How does an antibody grip a surface where greasy side chains sit among positive charges? This site on a DUF493 domain-containing protein from Bacteroidota mixes leucine, isoleucine and tyrosine with lysine and arginine, and an Fv has to accommodate both kinds of chemistry.

Target sequence: MQKENKDPYSNLKTRLAETNDWPSQYLYKFIYLSNPSNIEKLKDIFKPTDAKFNIKNSKNNKYTSVSVRITAKNPDLVIRYYKKVNEQIENVILL

Starting Fv: VH: EVTLKESGPALVKPTQTLTLTCTFSGFSDSIDEMALGWIRQPPGKALEWLANILRFGLVYYNPSLKNRLTISKDTSKNQVVLTMTNMDPVDTATYYCARIEEPWLDVWGQGTMVTVSS VL: DIQMTQSPSSLSASVGDRVTITCLASEDTLARLAWYQQKPGKAPKLLIYAADDLQSGVPSRFSGSGSGTDYTLTISSLQPEDFATYYCQQILSYPRTFGGGTKVEIK

Predicted complex (target, then binder):
């Protein structure tokens, strides 16, 4: 049965489960409006993890691009952090 | 140098399902690291966004197409596949795939023309 | 959904002319806007990203400006290879949306 409201995470969960042994390294990439509170929120979200951040600002300092590398124990953990970021950082672009 | 190429049928009958593939080459990373979008353009009309598949398979669809779209990655073939059900003559268009790079469409395929007619 | 209204839909110009094309968004796009050039029978090509950043390899006669809901693409001195259709696209939110296009023709 084809779903009406496609969950953006369902395909990701299946793909991660099929192609990786777990635990595994996972690299997030986020883009958001440059704002000191956004990097603080992002750091707070990932505080329970072994996150390593790489932060780059756009030419005009309008946008911040952040890579976050973690050791994730399973695909559900990866998805949980995507959801936390999307909920707490306004207008974030997930890459 | 990353390159993209769309392939699929040039002619589809109404009600049939269209399957398009985007084949990519010239990159060193895993296909799971590549993000792509699908865009179409009816003859003489504007571009219309269809779907994005992001790194590792996060997916977004144009809601105006009412769940007619499915997009997936096929790692074994270095391909992204778009399926569109219940084709209608108004879906006649050139279909493009394009690479999403932070988050702009920076590399486009040449496009493939799909005509929907009896 | 953010709707993009492009104007004019077409224009005629001569080589050497200064050309401006506008893109009006129904909501603030926070400069998450791109401009594309499309020549007949060809795929679109990215010109400007983030409203005013020039893509690598694009001639400096192209520039983007604007903020909020109002954005402009300018060609400072039109060249023969610039006769094409131009599209804006917002990427602030899903669904992604394009403007209706502006066709630039030889006068």

All structures here are modelled, and every effect on binding is computed from the predicted interface rather than measured. Antibody residues are marked HC (heavy chain) or LC (light chain) and numbered sequentially along each chain. Each mutant is built from, and compared with, the best design so far: the incumbent.

## HC L54D + F56Y + L58E

What happens when CDR-H2 becomes more polar? HC Leu54 touches target Leu95, HC Phe56 meets target Tyr26, and HC Leu58 rests against target Pro8, Tyr9 and Leu94.

The swaps are predicted to weaken binding greatly. The mutant cannot be placed reliably, so its contacts are unknown. Burying carboxylates against nonpolar groups is a plausible cost, though no single swap can be blamed.

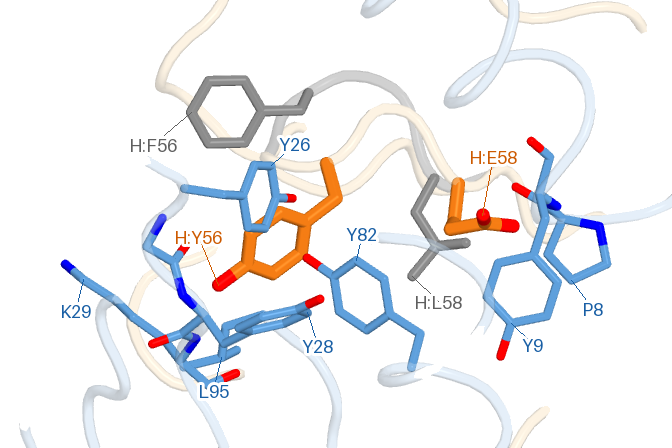
HC F56Y + L58E, overlaid on the earlier pose near target Pro8, Tyr9 and Tyr26, with old side chains gray, new ones orange and target residues blue. The close-ups each come from a single predicted structure, whose polar contacts are dashed; the text goes by what most predictions agree on, which may be fewer bonds.

## LC R32F

Can a ring replace an arginine in CDR-L1? LC Arg32 lies against target Tyr63 and Ile93, with a backbone hydrogen bond to that tyrosine.

The predicted effect is strongly positive, and this mutant becomes the incumbent. LC Phe32 contacts target Ile31, Tyr32, Tyr63 and Ile93, an aliphatic and aromatic patch that probably suits a neutral ring better than a charge.

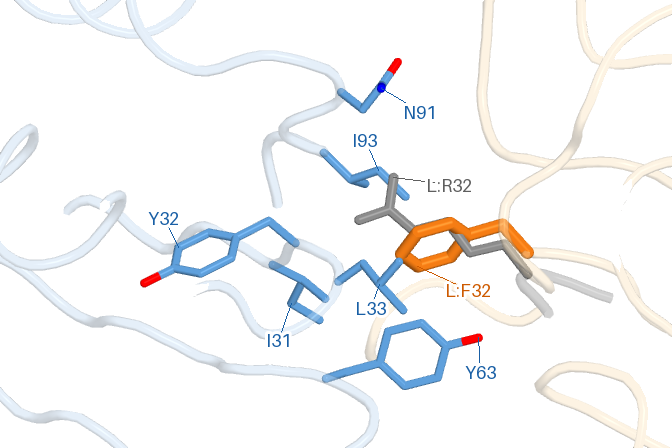
LC R32F among target Ile31, Tyr32, Tyr63 and Ile93.

## LC A31V

What does a branched side chain do next door? LC Ala31 makes a backbone hydrogen bond to target Tyr63.

Valine is predicted to strengthen binding and is carried forward. It leans on target Lys62, perhaps covering the lysine's hydrocarbon stem. HC Glu102 also gains a salt bridge to target Lys29 and a hydrogen bond to target Ser65, so the benefit may not be purely local.

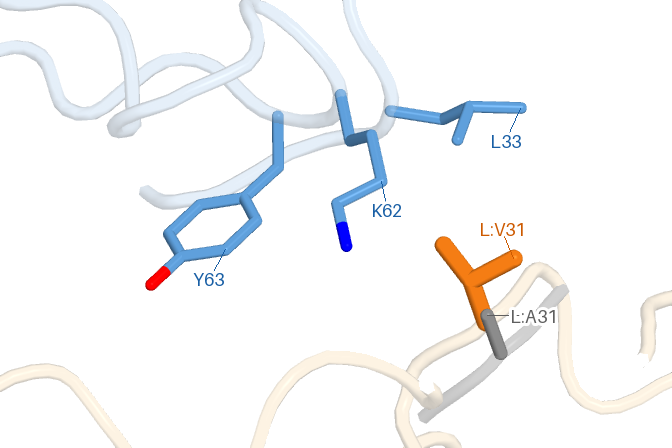
LC A31V beside target Leu33, Lys62 and Tyr63.

## HC L54W + LC V31E + LC D52N

What if a charge moves while a leucine grows? HC Leu54 touches target Leu94 and Leu95. LC Val31 contacts target Lys62, which forms a salt bridge with LC Asp52.

This combination is predicted to be severely damaging. LC Glu31 takes over the salt bridge, while LC Asn52 hydrogen-bonds to the same lysine. HC Trp54 retains only target Leu95, and HC Glu102 loses its bridge to target Lys29. Tryptophan's bulk may shift the heavy chain, but the light-chain swaps could also be responsible.

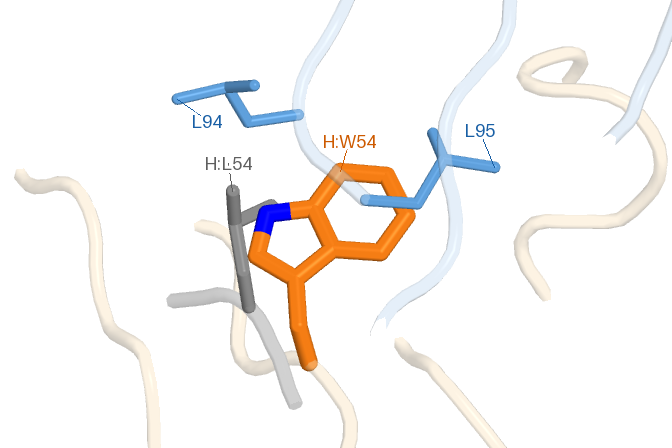
HC L54W beside target Leu94 and Leu95.

## HC R55Y + G57M + E102D

How does reworking the surroundings of target Lys29 play out? HC Arg55 sits near that like charge, touches target Leu95 and hydrogen-bonds to the backbone of target Leu27. The HC Gly57 backbone bonds to target Asn11, while HC Glu102 engages target Lys29, Ser65 and Leu95.

The swaps are predicted to be tolerated, with no clear gain, so the incumbent stays. HC Tyr55 removes the repulsion but loses its hydrogen bond, HC Met57 trades target Asn11 for Arg15, Leu16 and Thr19, and HC Asp102 keeps the salt bridge. Gains and losses may cancel.

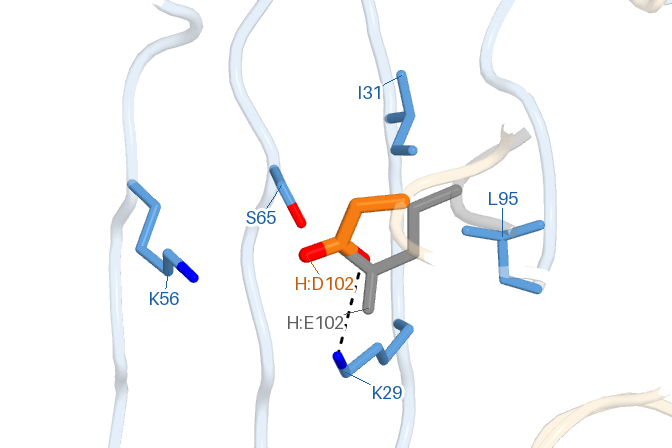
HC E102D near target Lys29, Ser65 and Leu95.

## HC V59I + HC E102D + LC D52L

How does the shorter acid fare in different company? HC Glu102 bridges to target Lys29, LC Asp52 bridges to target Lys62, and HC Val59 grazes target Pro8 and Asn11.

Together these swaps are expected to hurt. HC Ile59 settles against target Asn11, but both salt bridges disappear, as does one between LC Asp53 and target Lys62. Lost charge pairing is a likely cause.

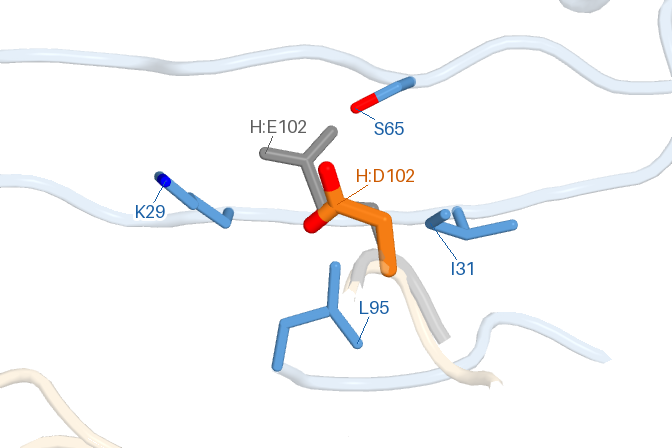
HC E102D with target Lys29, Ile31, Ser65 and Leu95.

## LC F32Y

What difference does a hydroxyl make? LC Phe32 nestles against target Ile31, Tyr63 and Ile93.

Tyrosine is predicted to destabilize the complex sharply. It hydrogen-bonds to the backbone of target Leu33 but leaves target Tyr63, and HC Glu102 loses target Lys29, Ser65 and Leu95. Satisfying the hydroxyl may pull the interface out of register.

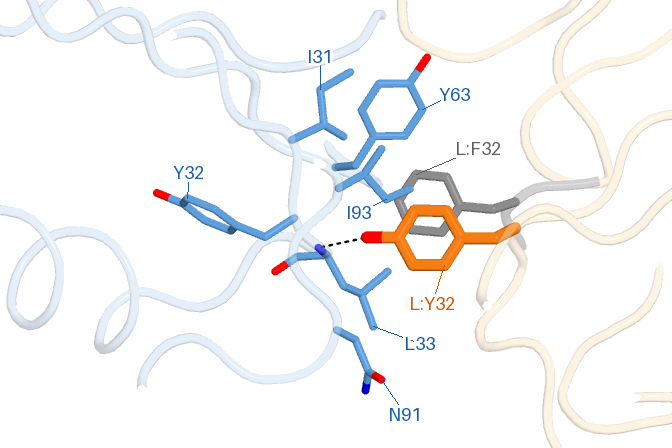
LC F32Y among target Ile31, Leu33, Tyr63 and Ile93.

## HC D32Q

How much does a charge in CDR-H1 matter? HC Asp32 forms a salt bridge with target Arg15.

Predicted binding is essentially unchanged, and the incumbent stays. Glutamine gives up the bridge and only brushes target Thr19. The ion pair may earn little more than it costs to strip away water.

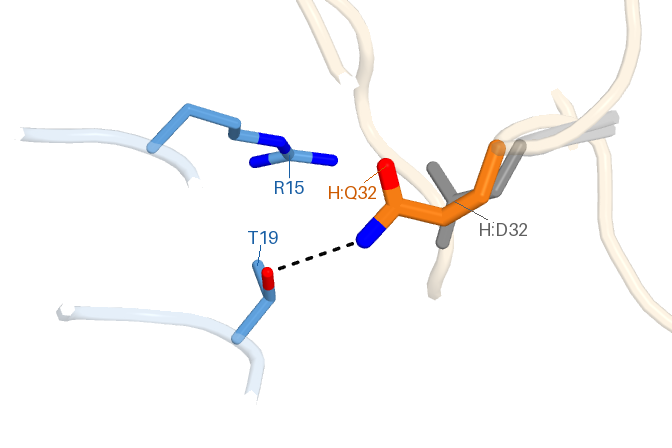
HC D32Q near target Arg15 and Thr19.

## LC L92H

Does a polar neighbor call for a polar partner? LC Leu92, in CDR-L3, rests against target Asn91.

The predicted effect of histidine is negative. It keeps that contact and adds a hydrogen bond, so the local contacts do not explain the result. Farther away, HC Glu102 loses its bridge to target Lys29, which may signal a wider shift.

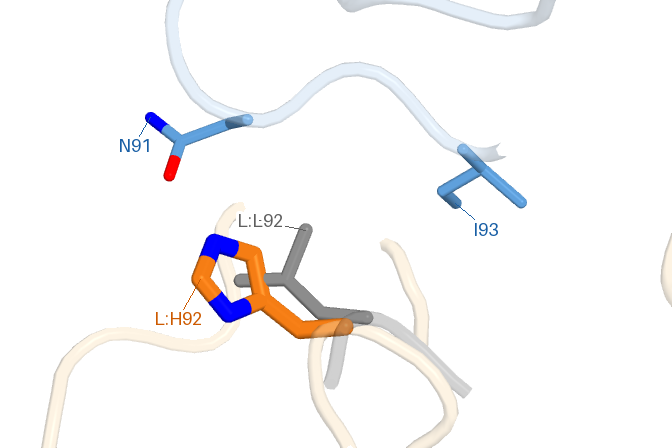
LC L92H beside target Asn91 and Ile93.

## HC L54F

Is there room for a phenyl ring by the target's C-terminus? HC Leu54 touches target Leu94 and Leu95.

The swap is predicted to be neutral and is not kept. Phenylalanine holds target Leu95 and lets go of Leu94, suggesting that either hydrophobic side chain does the job.

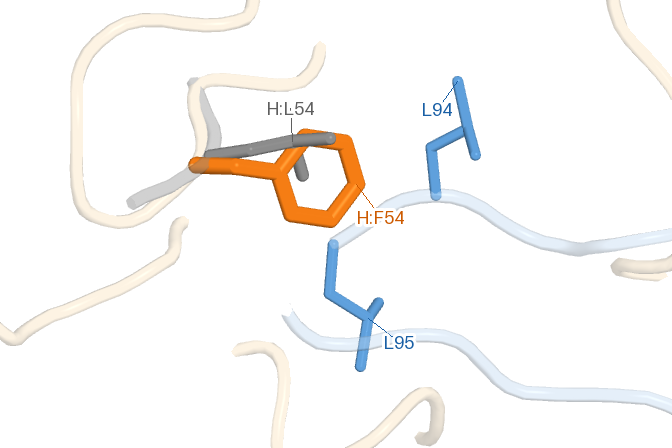
HC L54F next to target Leu94 and Leu95.

## HC A35L + HC V59A + LC S93K

What about positions on the fringe? HC Ala35 and LC Ser93 make no lasting target contact, and HC Val59 only skims target Pro8 and Asn11.

The trio is predicted to be advantageous and joins the incumbent. HC Leu35 reaches target Leu95, HC Ala59 makes a backbone-to-backbone hydrogen bond with target Pro8, and LC Lys93 grazes target Asn91. The framework backbones of HC Leu69 and Ile71 bond to target Lys6 and Asn11, respectively. Added packing and a closer backbone approach may both contribute, but the credit cannot be divided.

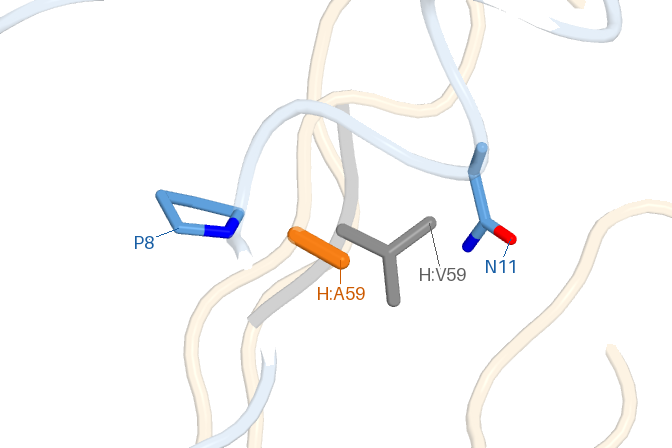
HC V59A beside target Pro8 and Asn11.

## LC I91V

Does trimming a carbon from CDR-L3 register? LC Ile91 makes only glancing contact with target Ile93.

The predicted effect is negligible, so isoleucine stays. Valine's contact is just as light. HC Glu102 loses its bridge to target Lys29 here too, suggesting that this loss alone need not be costly.

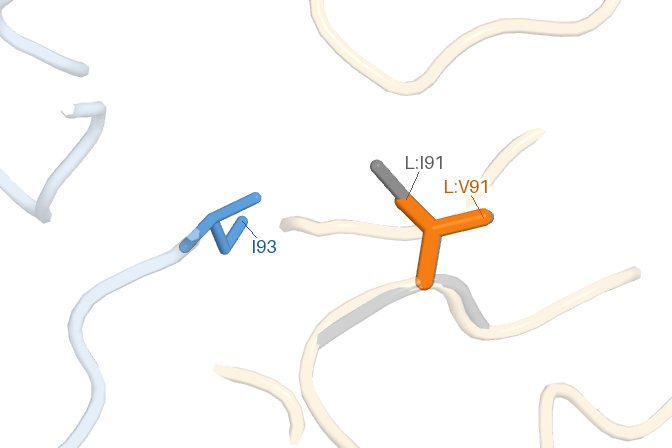
LC I91V near target Ile93.

## LC F32Y in a new background

How does tyrosine behave in the updated incumbent? LC Phe32 now touches target Ile31, Tyr32, Leu33, Tyr63 and Ile93.

The swap is again predicted to weaken binding. Tyrosine bonds to the backbone of target Leu33 and keeps Tyr63 and Ile93, but loses Ile31 and Tyr32. HC Leu35 also parts from target Leu95, and LC Val31 from target Lys62. In both backgrounds, the hydrogen bond seems to come at the expense of packing.

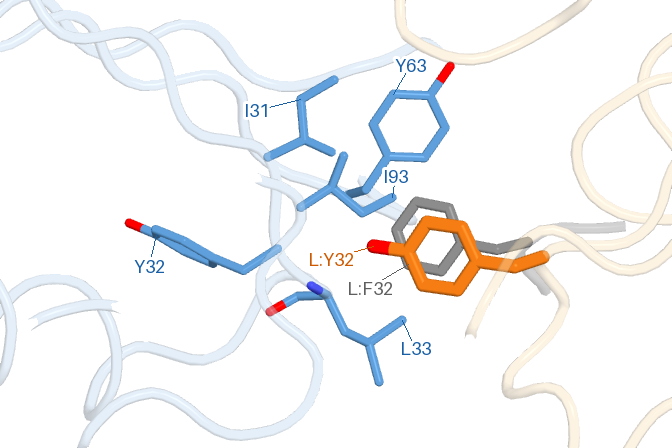
LC F32Y with target Ile31, Tyr32, Leu33, Tyr63 and Ile93.

## HC Y60L + HC W104I + LC A50K

Can aliphatic side chains stand in for aromatics while a lysine is added? HC Tyr60 touches target Pro8, and HC Trp104 both contacts and hydrogen-bonds to target Tyr63. The LC Ala50 backbone bonds to target Lys62.

This mutant is expected to hurt badly. Neither new heavy-chain residue holds on to the target, while LC Lys50 keeps its backbone bond and reaches target Tyr63. The missing rings may be responsible, as may a positive charge near target Lys62.

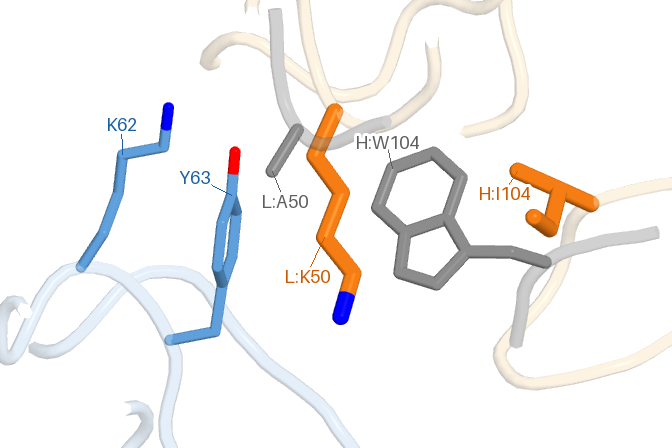
LC A50K + HC W104I around target Lys62 and Tyr63.

## HC A59W

What does a large ring do near the target's N-terminal segment? HC Ala59 shares a backbone hydrogen bond with target Pro8.

Tryptophan is predicted to destabilize the complex. It lies against target Asn11, but the bond to target Pro8 goes, along with the one from HC Ile71 to target Asn11. Its bulk probably holds the backbones apart.

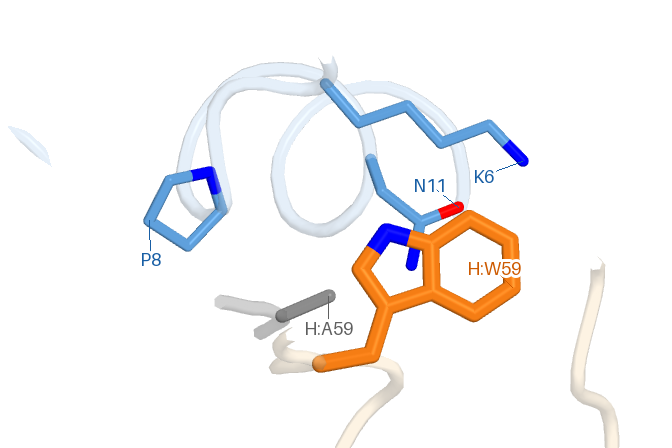
HC A59W near target Lys6, Pro8 and Asn11.

## What this target wants

The best design carries LC R32F + A31V + S93K and HC A35L + V59A, and is predicted to bind much more strongly than the starting Fv.

Final Fv: VH: EVTLKESGPALVKPTQTLTLTCTFSGFSDSIDEMLLGWIRQPPGKALEWLANILRFGLAYYNPSLKNRLTISKDTSKNQVVLTMTNMDPVDTATYYCARIEEPWLDVWGQGTMVTVSS VL: DIQMTQSPSSLSASVGDRVTITCLASEDTLVFLAWYQQKPGKAPKLLIYAADDLQSGVPSRFSGSGSGTDYTLTISSLQPEDFATYYCQQILKYPRTFGGGTKVEIK

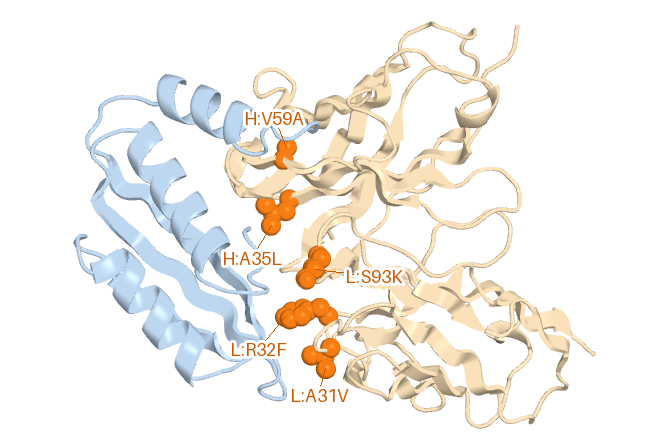
The final complex, with the target pale blue, the Fv pale orange and side chains changed from the start as orange spheres.

The predictions most clearly favor phenylalanine at LC 32, set against target Ile31, Tyr32, Leu33, Tyr63 and Ile93. They also favor valine at LC 31 against target Lys62, with LC Asp52 and Asp53 supplying nearby negative charge.

On the heavy chain, the favored design covers target Leu95 with hydrophobic residues at HC 35 and 54, and keeps HC 59 small where the backbones meet. It retains HC Leu58 and Tyr60 against target Pro8, HC Trp104 against target Tyr63, and an acid at HC 102 near target Lys29. Most of these heavy-chain preferences rest on combined swaps and are less certain.

The predictions argue against arginine or tyrosine at LC 32, histidine at LC 92, tryptophan at HC 59 and, more tentatively, acids in place of the CDR-H2 leucines. Here they tend to favor preserving snug nonpolar packing over adding a side-chain hydrogen bond.